# A nanobody against an ArpU family regulator

This site posed a problem of mixed chemistry: along a helical surface and an adjoining loop, greasy side chains lay among polar and charged ones. Covering the former releases water, but burying the latter without partners costs energy. The target was an ArpU family phage transcriptional regulator from Paenibacillaceae. Every structure and binding effect described here was computed, not measured.

Target: MALAWDRYEGQVELFPVATVEEIRAAKSLLSRYRRMQSVVEDIERNGLDGIAPKALARYNAYKLKLQRTDRAIRLIQNEEIRRMIELRYINGLSYTTTVERFYWHRSTVDRKINRGIEAVANTLQMWE

Starting nanobody: EVQLVESGGGQVETGGSLRLSCQASGSNADKYNFAWFRQRPGKEREFVATIVNVGNLKTYGSSVKGRFTISRDNAKSTVYLQMNSLKPEDTAVYYCYAYKDDDDSWGQGTQVTVSS

Predicted starting complex, target first:
């Protein structure tokens, strides 16, 4: 049985944490997640034996961003919102396809996705 | 900016061991990732090992995996490369490399010579 207050959006946010710029940065990071993941996986598949120093730096920056993004997504308290973020940004479904997976009006799904992005931004800036 | 000074190089026989040190100085040196690269005679500089700041994750080049160990001591601002079971092919100038975001820095290098 879910706790009563957890059944709604359920996200408990610390007081006013992410700026508009930080929210925009979180959305940009989420939008690039799959590309960064592909680069990291390709490097790891081929190994580091020929890696140039600047490429090593980029590889580790991407790994860190992916790990922090993964953790920030896991800390989204509302399970439905977390799933929307995962489908949209980690699994790479289009916005339209993502909306079709839920029993809400499009505007409601849009609002919930935006709250998920804000939750990620709030978590990421706390670790800065 | 981080400044790096390597030490511990020298001559050693095949099968021997050496430990290289890289002293890091500068503001926020403990926030950097570190790597060792080496330049063998007539070759380009190549990756040897890296240790990242978060979680101290370590990664090695295939030719040194199992023989070399990278480590760091944040209290001393020092990164180490323990080199065991040394081979003549390990003869090179070893360079310490620090990297964080767009910042990077190199040491001057220390010579390791492995004789037969």
């Amino acid at each position: 049985m879910a706790l009563a207050w957890d059944r709604y959006e359920g996200q408990v946010e610390l007081f006013p944490v992410a700026t508009v710029e930080e929210i925009r940065a979180a959305k940009s990071l989420l939008s690039r997640y799959r590309r960064m993941q592909s680069v990291v996986e390709d490097i790891e598949r081929n190994g580091l034996d020929g890696i140039a120093p600047k490429a090593l730096a980029r590889y580790n920056a991407y790994k860190l961003k992916l790990q922090r993004t993964d953790r920030a997504i896991r800390l989204i308290q509302n399970e439905e919102i977390r799933r929307m973020i995962e489908l949209r940004y980690i699994n790479g479904l289009s916005y339209t396809t993502t909306v079709e997976r839920f029993y809400w009006h499009r505007s409601t799904v849009d609002r919930k996705i935006n709250r998920g992005i804000e939750a990620v931004a709030n978590t990421l800036q706390m670790w800065e | 900016e981080v400044q790096l000074v390597e030490s511990g190089g020298g001559q050693v026989e095949t099968g021997g061991s050496l430990r290289l040190s890289c002293q890091a100085s500068g503001s926020n040196a403990d926030k950097y990732n570190f790597a060792w690269f080496r330049q063998r005679p007539g070759k380009e500089r190549e990756f040897v090992a890296t240790i990242v700041n978060v979680g101290n994750l370590k990664t090695y080049g295939s030719s040194v995996k199992g023989r070399f160990t990278i480590s760091r001591d944040n209290a001393k601002s020092t990164v180490y490369l323990q080199m065991n079971s040394l081979k003549p092919e390990d003869t090179a100038v070893y360079y310490c490399y620090a990297y964080k975001d767009d910042d990077d820095s190199w040491g001057q290098g220390t010579q390791v010579t492995v004789s037969s």

Numbering is sequential along each chain, not by an antibody scheme. All mutations were in the binder, and each trial was built on and compared with the best design so far.

## CDR3 and CDR2 along the helix

Trial 1, D102E with D104E in CDR3, was predicted to be neutral. Glu104 kept the salt bridge that Asp104 had made with target Lys54, while position 102 lost a glancing contact with that lysine. Longer acids apparently offered nothing new, and the starting design stayed.

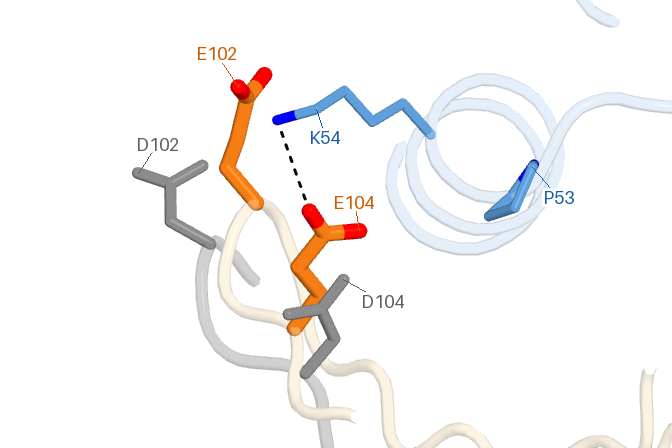
D104E and D102E near target Pro53 and Lys54, with old side chains gray, new ones orange and target residues blue. Here and below, any dashes link polar atoms that lie close in one sampled model; the discussion ignores those that don't recur across predictions.

Trial 2 paired V52I in CDR2 with Y97F in CDR3, and predicted affinity was lower. Ile52 lay against target Asn60 as valine had. Phe97 still met target Pro53 but had no hydroxyl to bond with its backbone. Either that loss or the extra bulk at 52 could have been responsible.

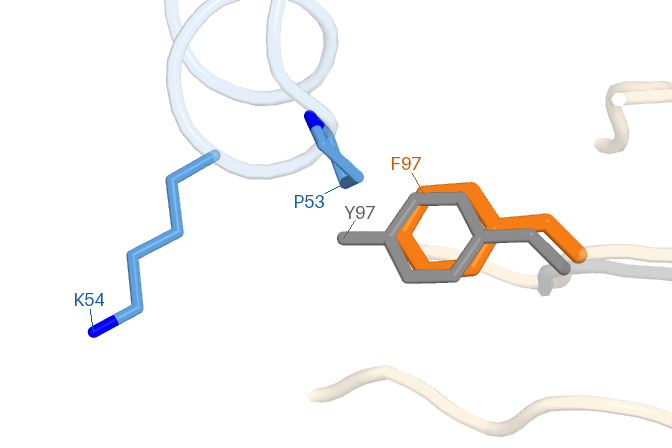
Y97F beside target Pro53 and Lys54.

In trial 3, L57D, Y97L and Y99A were predicted to be severely deleterious. No reliable complex emerged. Binder Leu57 had only grazed target Lys63, but the tyrosines had covered target Pro53, Leu56, Ala57 and Asn60, so removing both rings plausibly cost much of the interface.

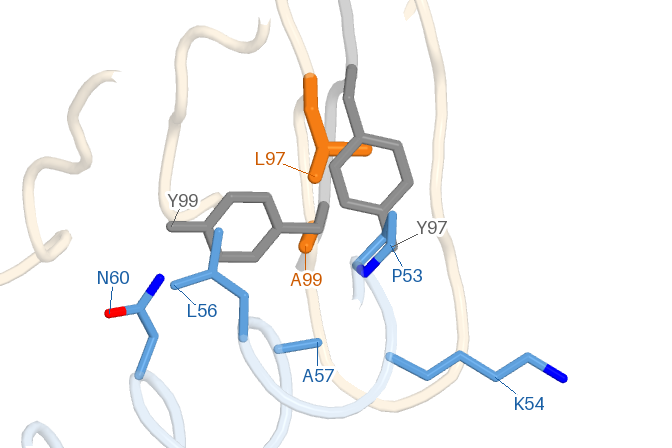
Y99A and Y97L with target Pro53, Leu56, Ala57 and Asn60.

Trial 4, T50D and L57F in CDR2, was predicted to weaken binding. Asp50 stayed against target Leu56 and gained a hydrogen bond to Asn60, but binder Tyr99 lost its packing there, and Phe57 merely brushed target Lys63. The bond may not have repaid placing a charge beside leucine.

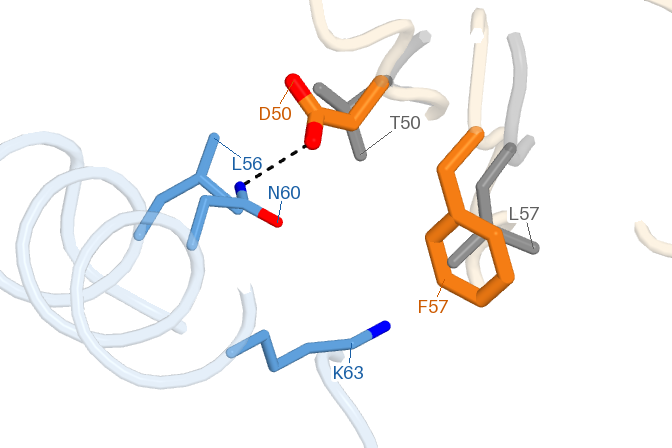
T50D and L57F near target Leu56, Asn60 and Lys63.

## The surface around target Asn60 and Leu64

Trial 5 combined N33F in CDR1 with G55A and L57I in CDR2, and was predicted to be beneficial. Asn33 had made no lasting contact, whereas Phe33 covered target Asn60, Ala61 and Leu64. Ile57 settled against target Lys63, and Ala55 skimmed Leu64 and Gln67. Binder Thr50 gained a hydrogen bond to Asn60 and Val52 reached Leu64, although Tyr99 lost some packing. Broader nonpolar coverage probably helped, and all three mutations were kept.

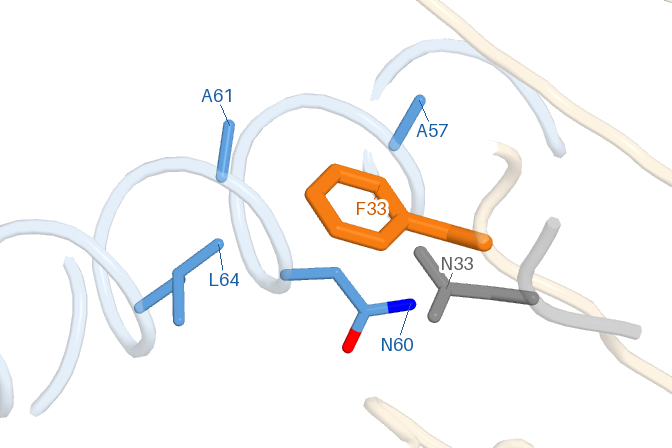
N33F against target Asn60, Ala61 and Leu64.

With F33N, V54A and I57L in trial 6, predicted affinity fell. All three positions lost their contacts, including Val54's with target Leu64. Binder Tyr99 regained its packing and Tyr97 its earlier hydrogen bond to the target backbone, but apparently these could not compensate.

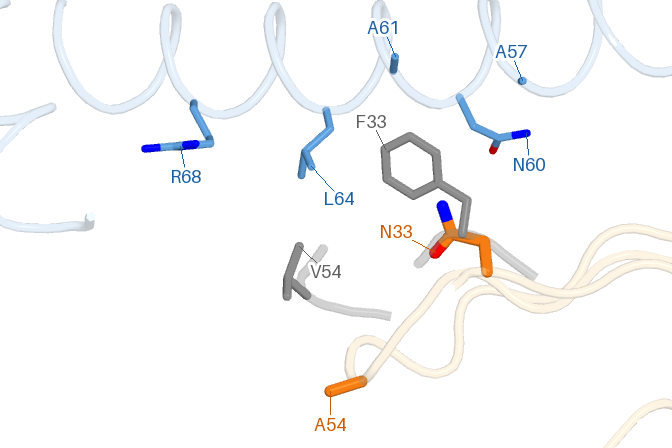
F33N and V54A near target Asn60, Ala61 and Leu64.

Trial 7 introduced T50I, A55L and Y97F, which were predicted to be very harmful. The complex could not be modelled confidently. Isoleucine cannot reproduce Thr50's hydrogen bond to target Asn60, a possible cause, though the other mutations may have contributed.

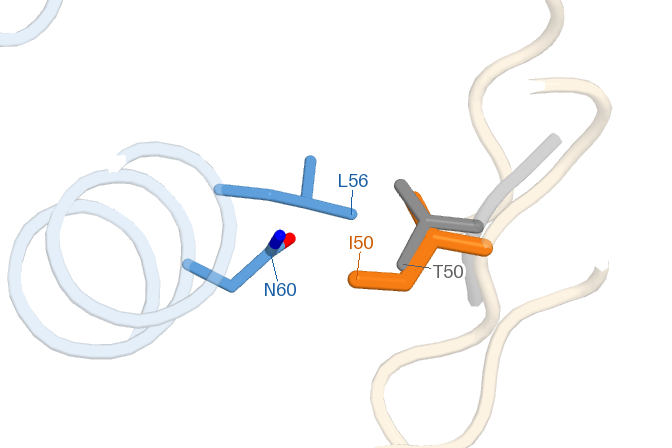
T50I beside target Leu56 and Asn60.

F33Y, Y97E and D104Q, in trial 8, gave much lower predicted affinity. Tyr33 preserved the phenylalanine's contacts, and Gln104, replacing a by then unengaged aspartate, grazed target Pro53. Glu97 only skimmed Pro53 and Leu56. Exchanging a ring for a charge beside these nonpolar residues was the likeliest cost.

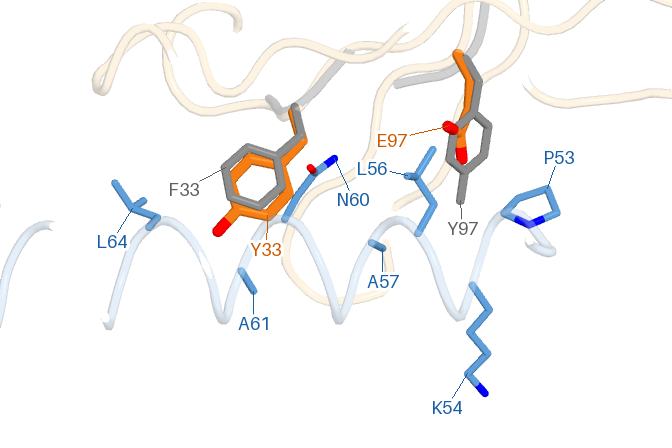
F33Y and Y97E along the target helix from Pro53 to Leu64.

## The loops and the edges of the interface

Trial 9, Y32F with F34M in CDR1, was predicted to be deleterious. Neither position held a steady target contact before or after, so the contacts offered no explanation.

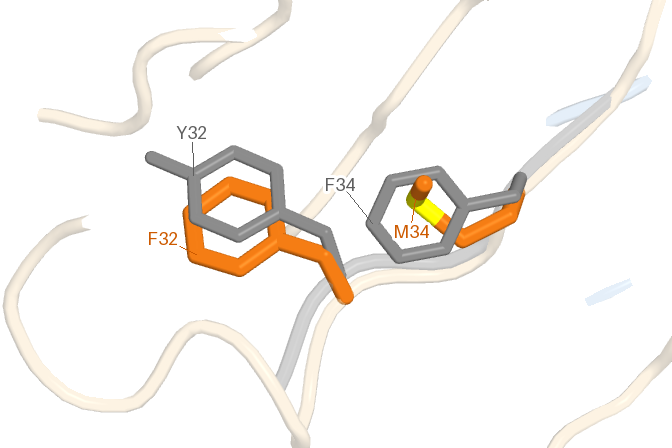
Y32F and F34M, with no target residue close enough to draw.

In trial 10, T59I in CDR2 and Y97R in CDR3 were predicted to weaken binding greatly. No dependable pose was found. Binder Thr59 had rested on target Leu48 and Tyr97 on target Pro53, where a flexible, charged arginine may have been a poor substitute for a ring.

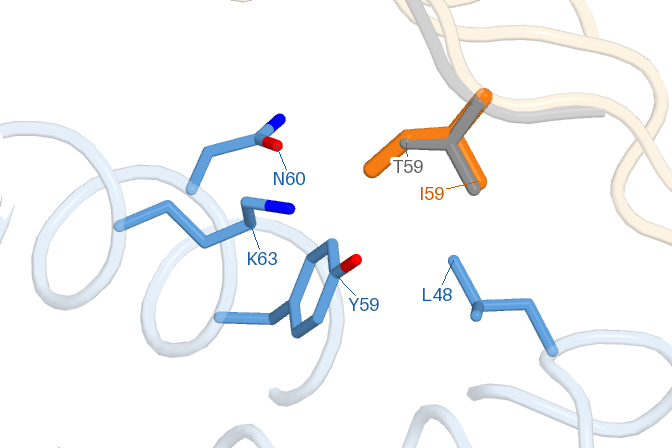
T59I, laid onto the earlier design's pose, near target Leu48, Tyr59, Asn60 and Lys63.

Trial 11 made N53I in CDR2 and D101N in CDR3, and predicted affinity was higher. Neither position engaged the target before or after, suggesting an indirect effect. Binder Phe33 shifted toward target Leu56 and Ala57, Val52 left Leu64, and framework Phe47 gained a backbone-to-backbone hydrogen bond with target Asp49. Both mutations were carried forward.

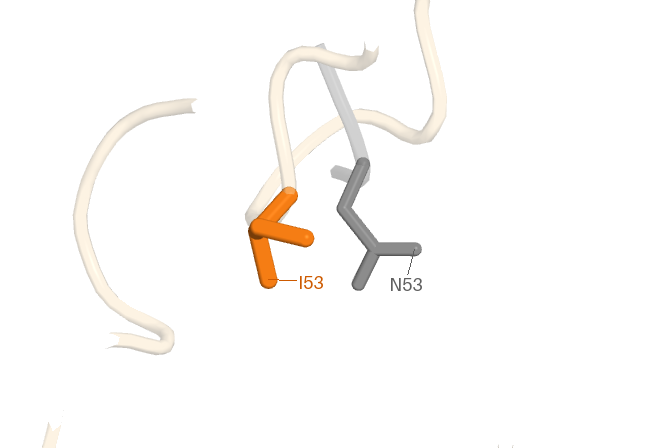
N53I, with no target residue near enough to be shown.

Trial 12, F33N with T50I and V52D, was predicted to be highly deleterious. It yielded no credible complex. All three original residues had met target Asn60, and the mutations removed a ring, removed a hydrogen-bonding hydroxyl and added a charge there. Their effects could not be separated.

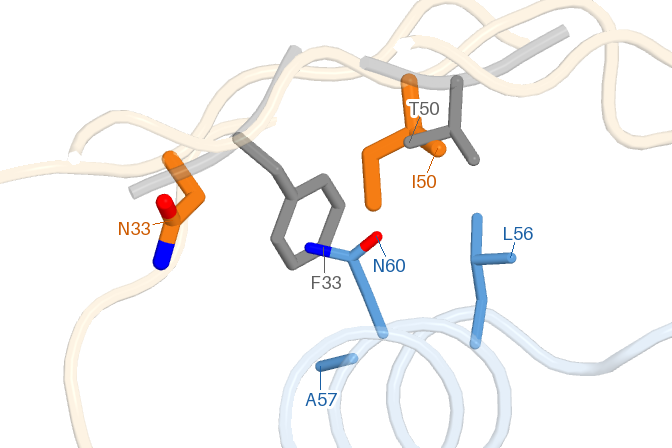
T50I and F33N near target Leu56, Ala57 and Asn60.

Y32F and K58T, in trial 13, were predicted to be helpful. Unlike Tyr32, Phe32 lay on target Asn60, Ala61 and Leu64, the patch Phe33 had first covered. Position 58 in CDR2 remained out of contact, but binder Thr59 gained a hydrogen bond to target Tyr59. Since Y32F had made no contact in trial 9, its value seemed to depend on the surrounding sequence. This became the best design so far.

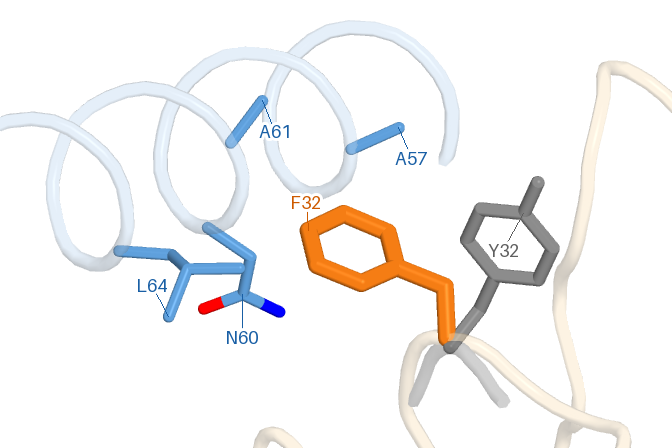
Y32F against target Asn60, Ala61 and Leu64.

## The center of the helical face and its flanks

For T50I with Y99L in trial 14, predicted affinity dropped sharply. The binder could not be placed with confidence. Thr50 had touched target Leu56 and bonded to Asn60, while Tyr99 had covered target Ala57. T50I again accompanied a large loss, but it was never tested alone.

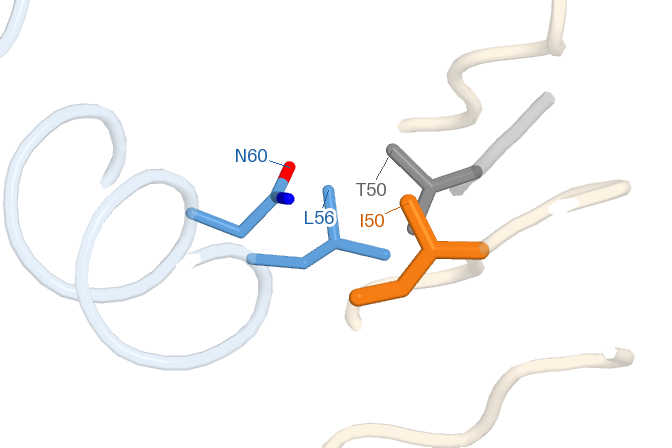
T50I near target Leu56 and Asn60.

Trial 15, V52N and T59A, was predicted to be strongly harmful. Asn52 traded packing on target Asn60 and Leu64 for a hydrogen bond to the Asn60 backbone. Ala59 kept target Leu48 but lost Tyr59, and both CDR1 phenylalanines gave up contacts. The new bond apparently could not replace that fit.

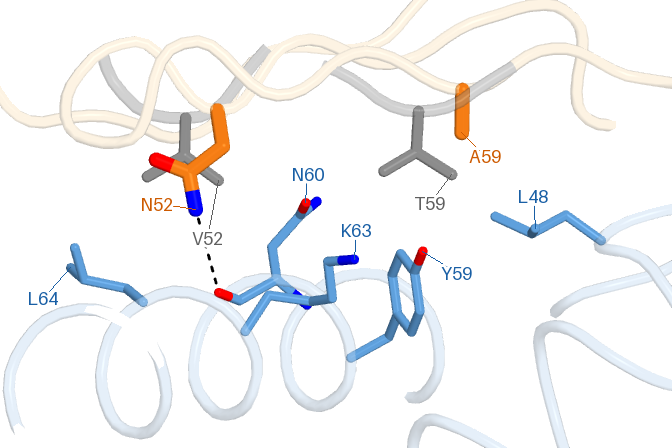
T59A and V52N near target Leu48, Tyr59, Asn60 and Leu64.

In trial 16, A55H and T59I were predicted to weaken binding markedly. His55 bonded to target Gln67, while Ile59 kept threonine's packing but lost its hydrogen bond to target Tyr59. The pose shifted, restoring binder Asp104's salt bridge but loosening Phe32 and Phe33, which may have mattered more.

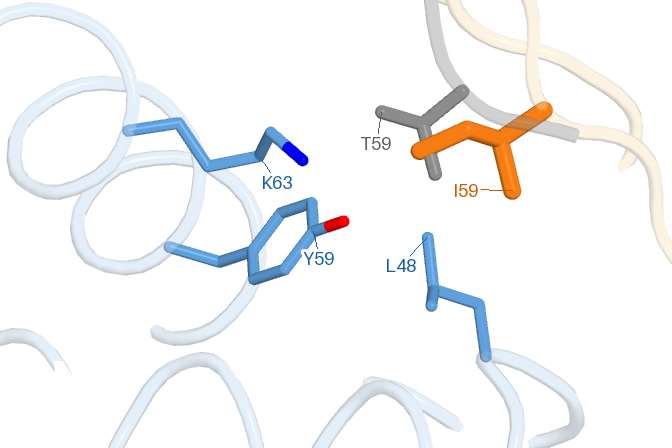
T59I with target Leu48, Tyr59 and Lys63.

Trial 17 brought V52L, V54P and Y97N, and predicted affinity was far lower. Leu52 additionally reached target Lys63, but Pro54 lost target Leu64 and Asn97 lost target Pro53. The CDR1 rings also shed contacts, so reduced nonpolar coverage was a plausible cause.

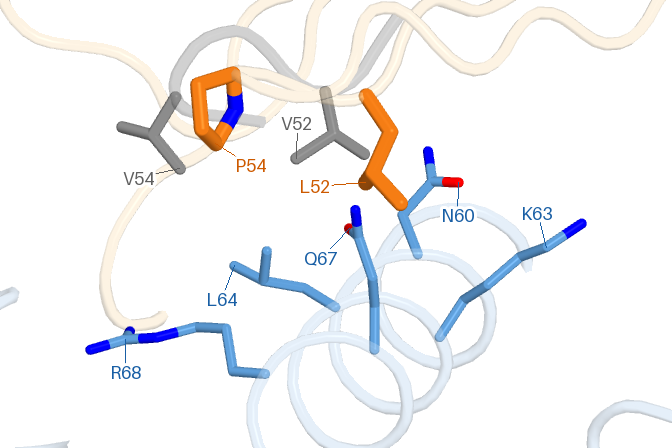
V52L and V54P near target Asn60, Lys63, Leu64 and Gln67.

F32L, F33S and A35G, in trial 18, were predicted to be severely deleterious. Leu32 and Ser33 lost the rings' hold on the target helix from Leu56 to Leu64, and Gly35 lost a slight touch on Leu56. Binder Tyr97 and Asp104 recovered their polar contacts, seemingly to little avail.

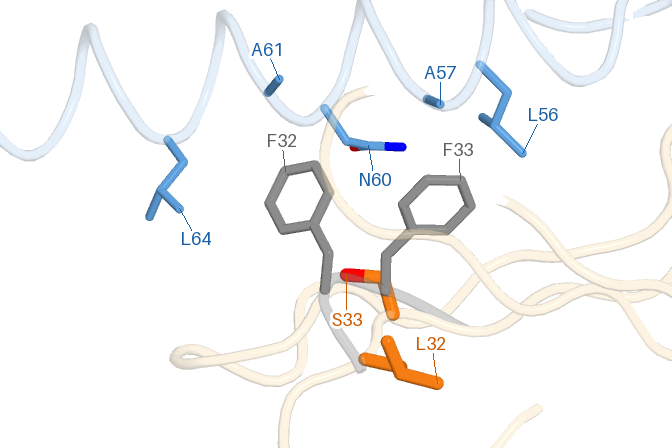
F33S and F32L near target Leu56, Ala57, Asn60, Ala61 and Leu64.

## What the target wants from a binder

The best design overall came from trial 13 and carried Y32F, N33F, N53I, G55A, L57I, K58T and D101N. Its interface was modelled confidently, and its predicted affinity was far higher than at the start.

Final nanobody: EVQLVESGGGQVETGGSLRLSCQASGSNADKFFFAWFRQRPGKEREFVATIVIVANITTYGSSVKGRFTISRDNAKSTVYLQMNSLKPEDTAVYYCYAYKNDDDSWGQGTQVTVSS

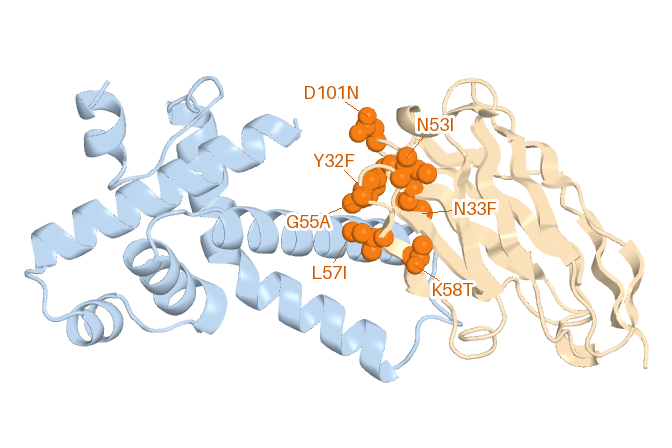
The final complex, with the target pale blue, the binder pale orange and side chains that differ from the start as orange spheres.

The predictions favored broad nonpolar coverage of the target helix, although grouped mutations left individual contributions uncertain. Binder Phe32 and Phe33 covered the stretch from target Leu56 to Leu64, with the branched Val52, Val54 and Ile57 gathered around Leu64. Binder Tyr97 and Trp106 rested on target Pro53, and Tyr99 on target Ala57.

Small hydroxyl-bearing side chains suited the polar spots: binder Thr50 bonded to target Asn60, and Thr59 to target Tyr59. The framework, never varied, added Phe37 against target Leu56, and Phe47 and Ser62 at the target loop around Asp49.

The predictions argued against removing the CDR1 rings, replacing either threonine, or putting polar or charged residues at 52 or in place of Tyr97. They gave no support to gaining a hydrogen bond or salt bridge at the expense of packing.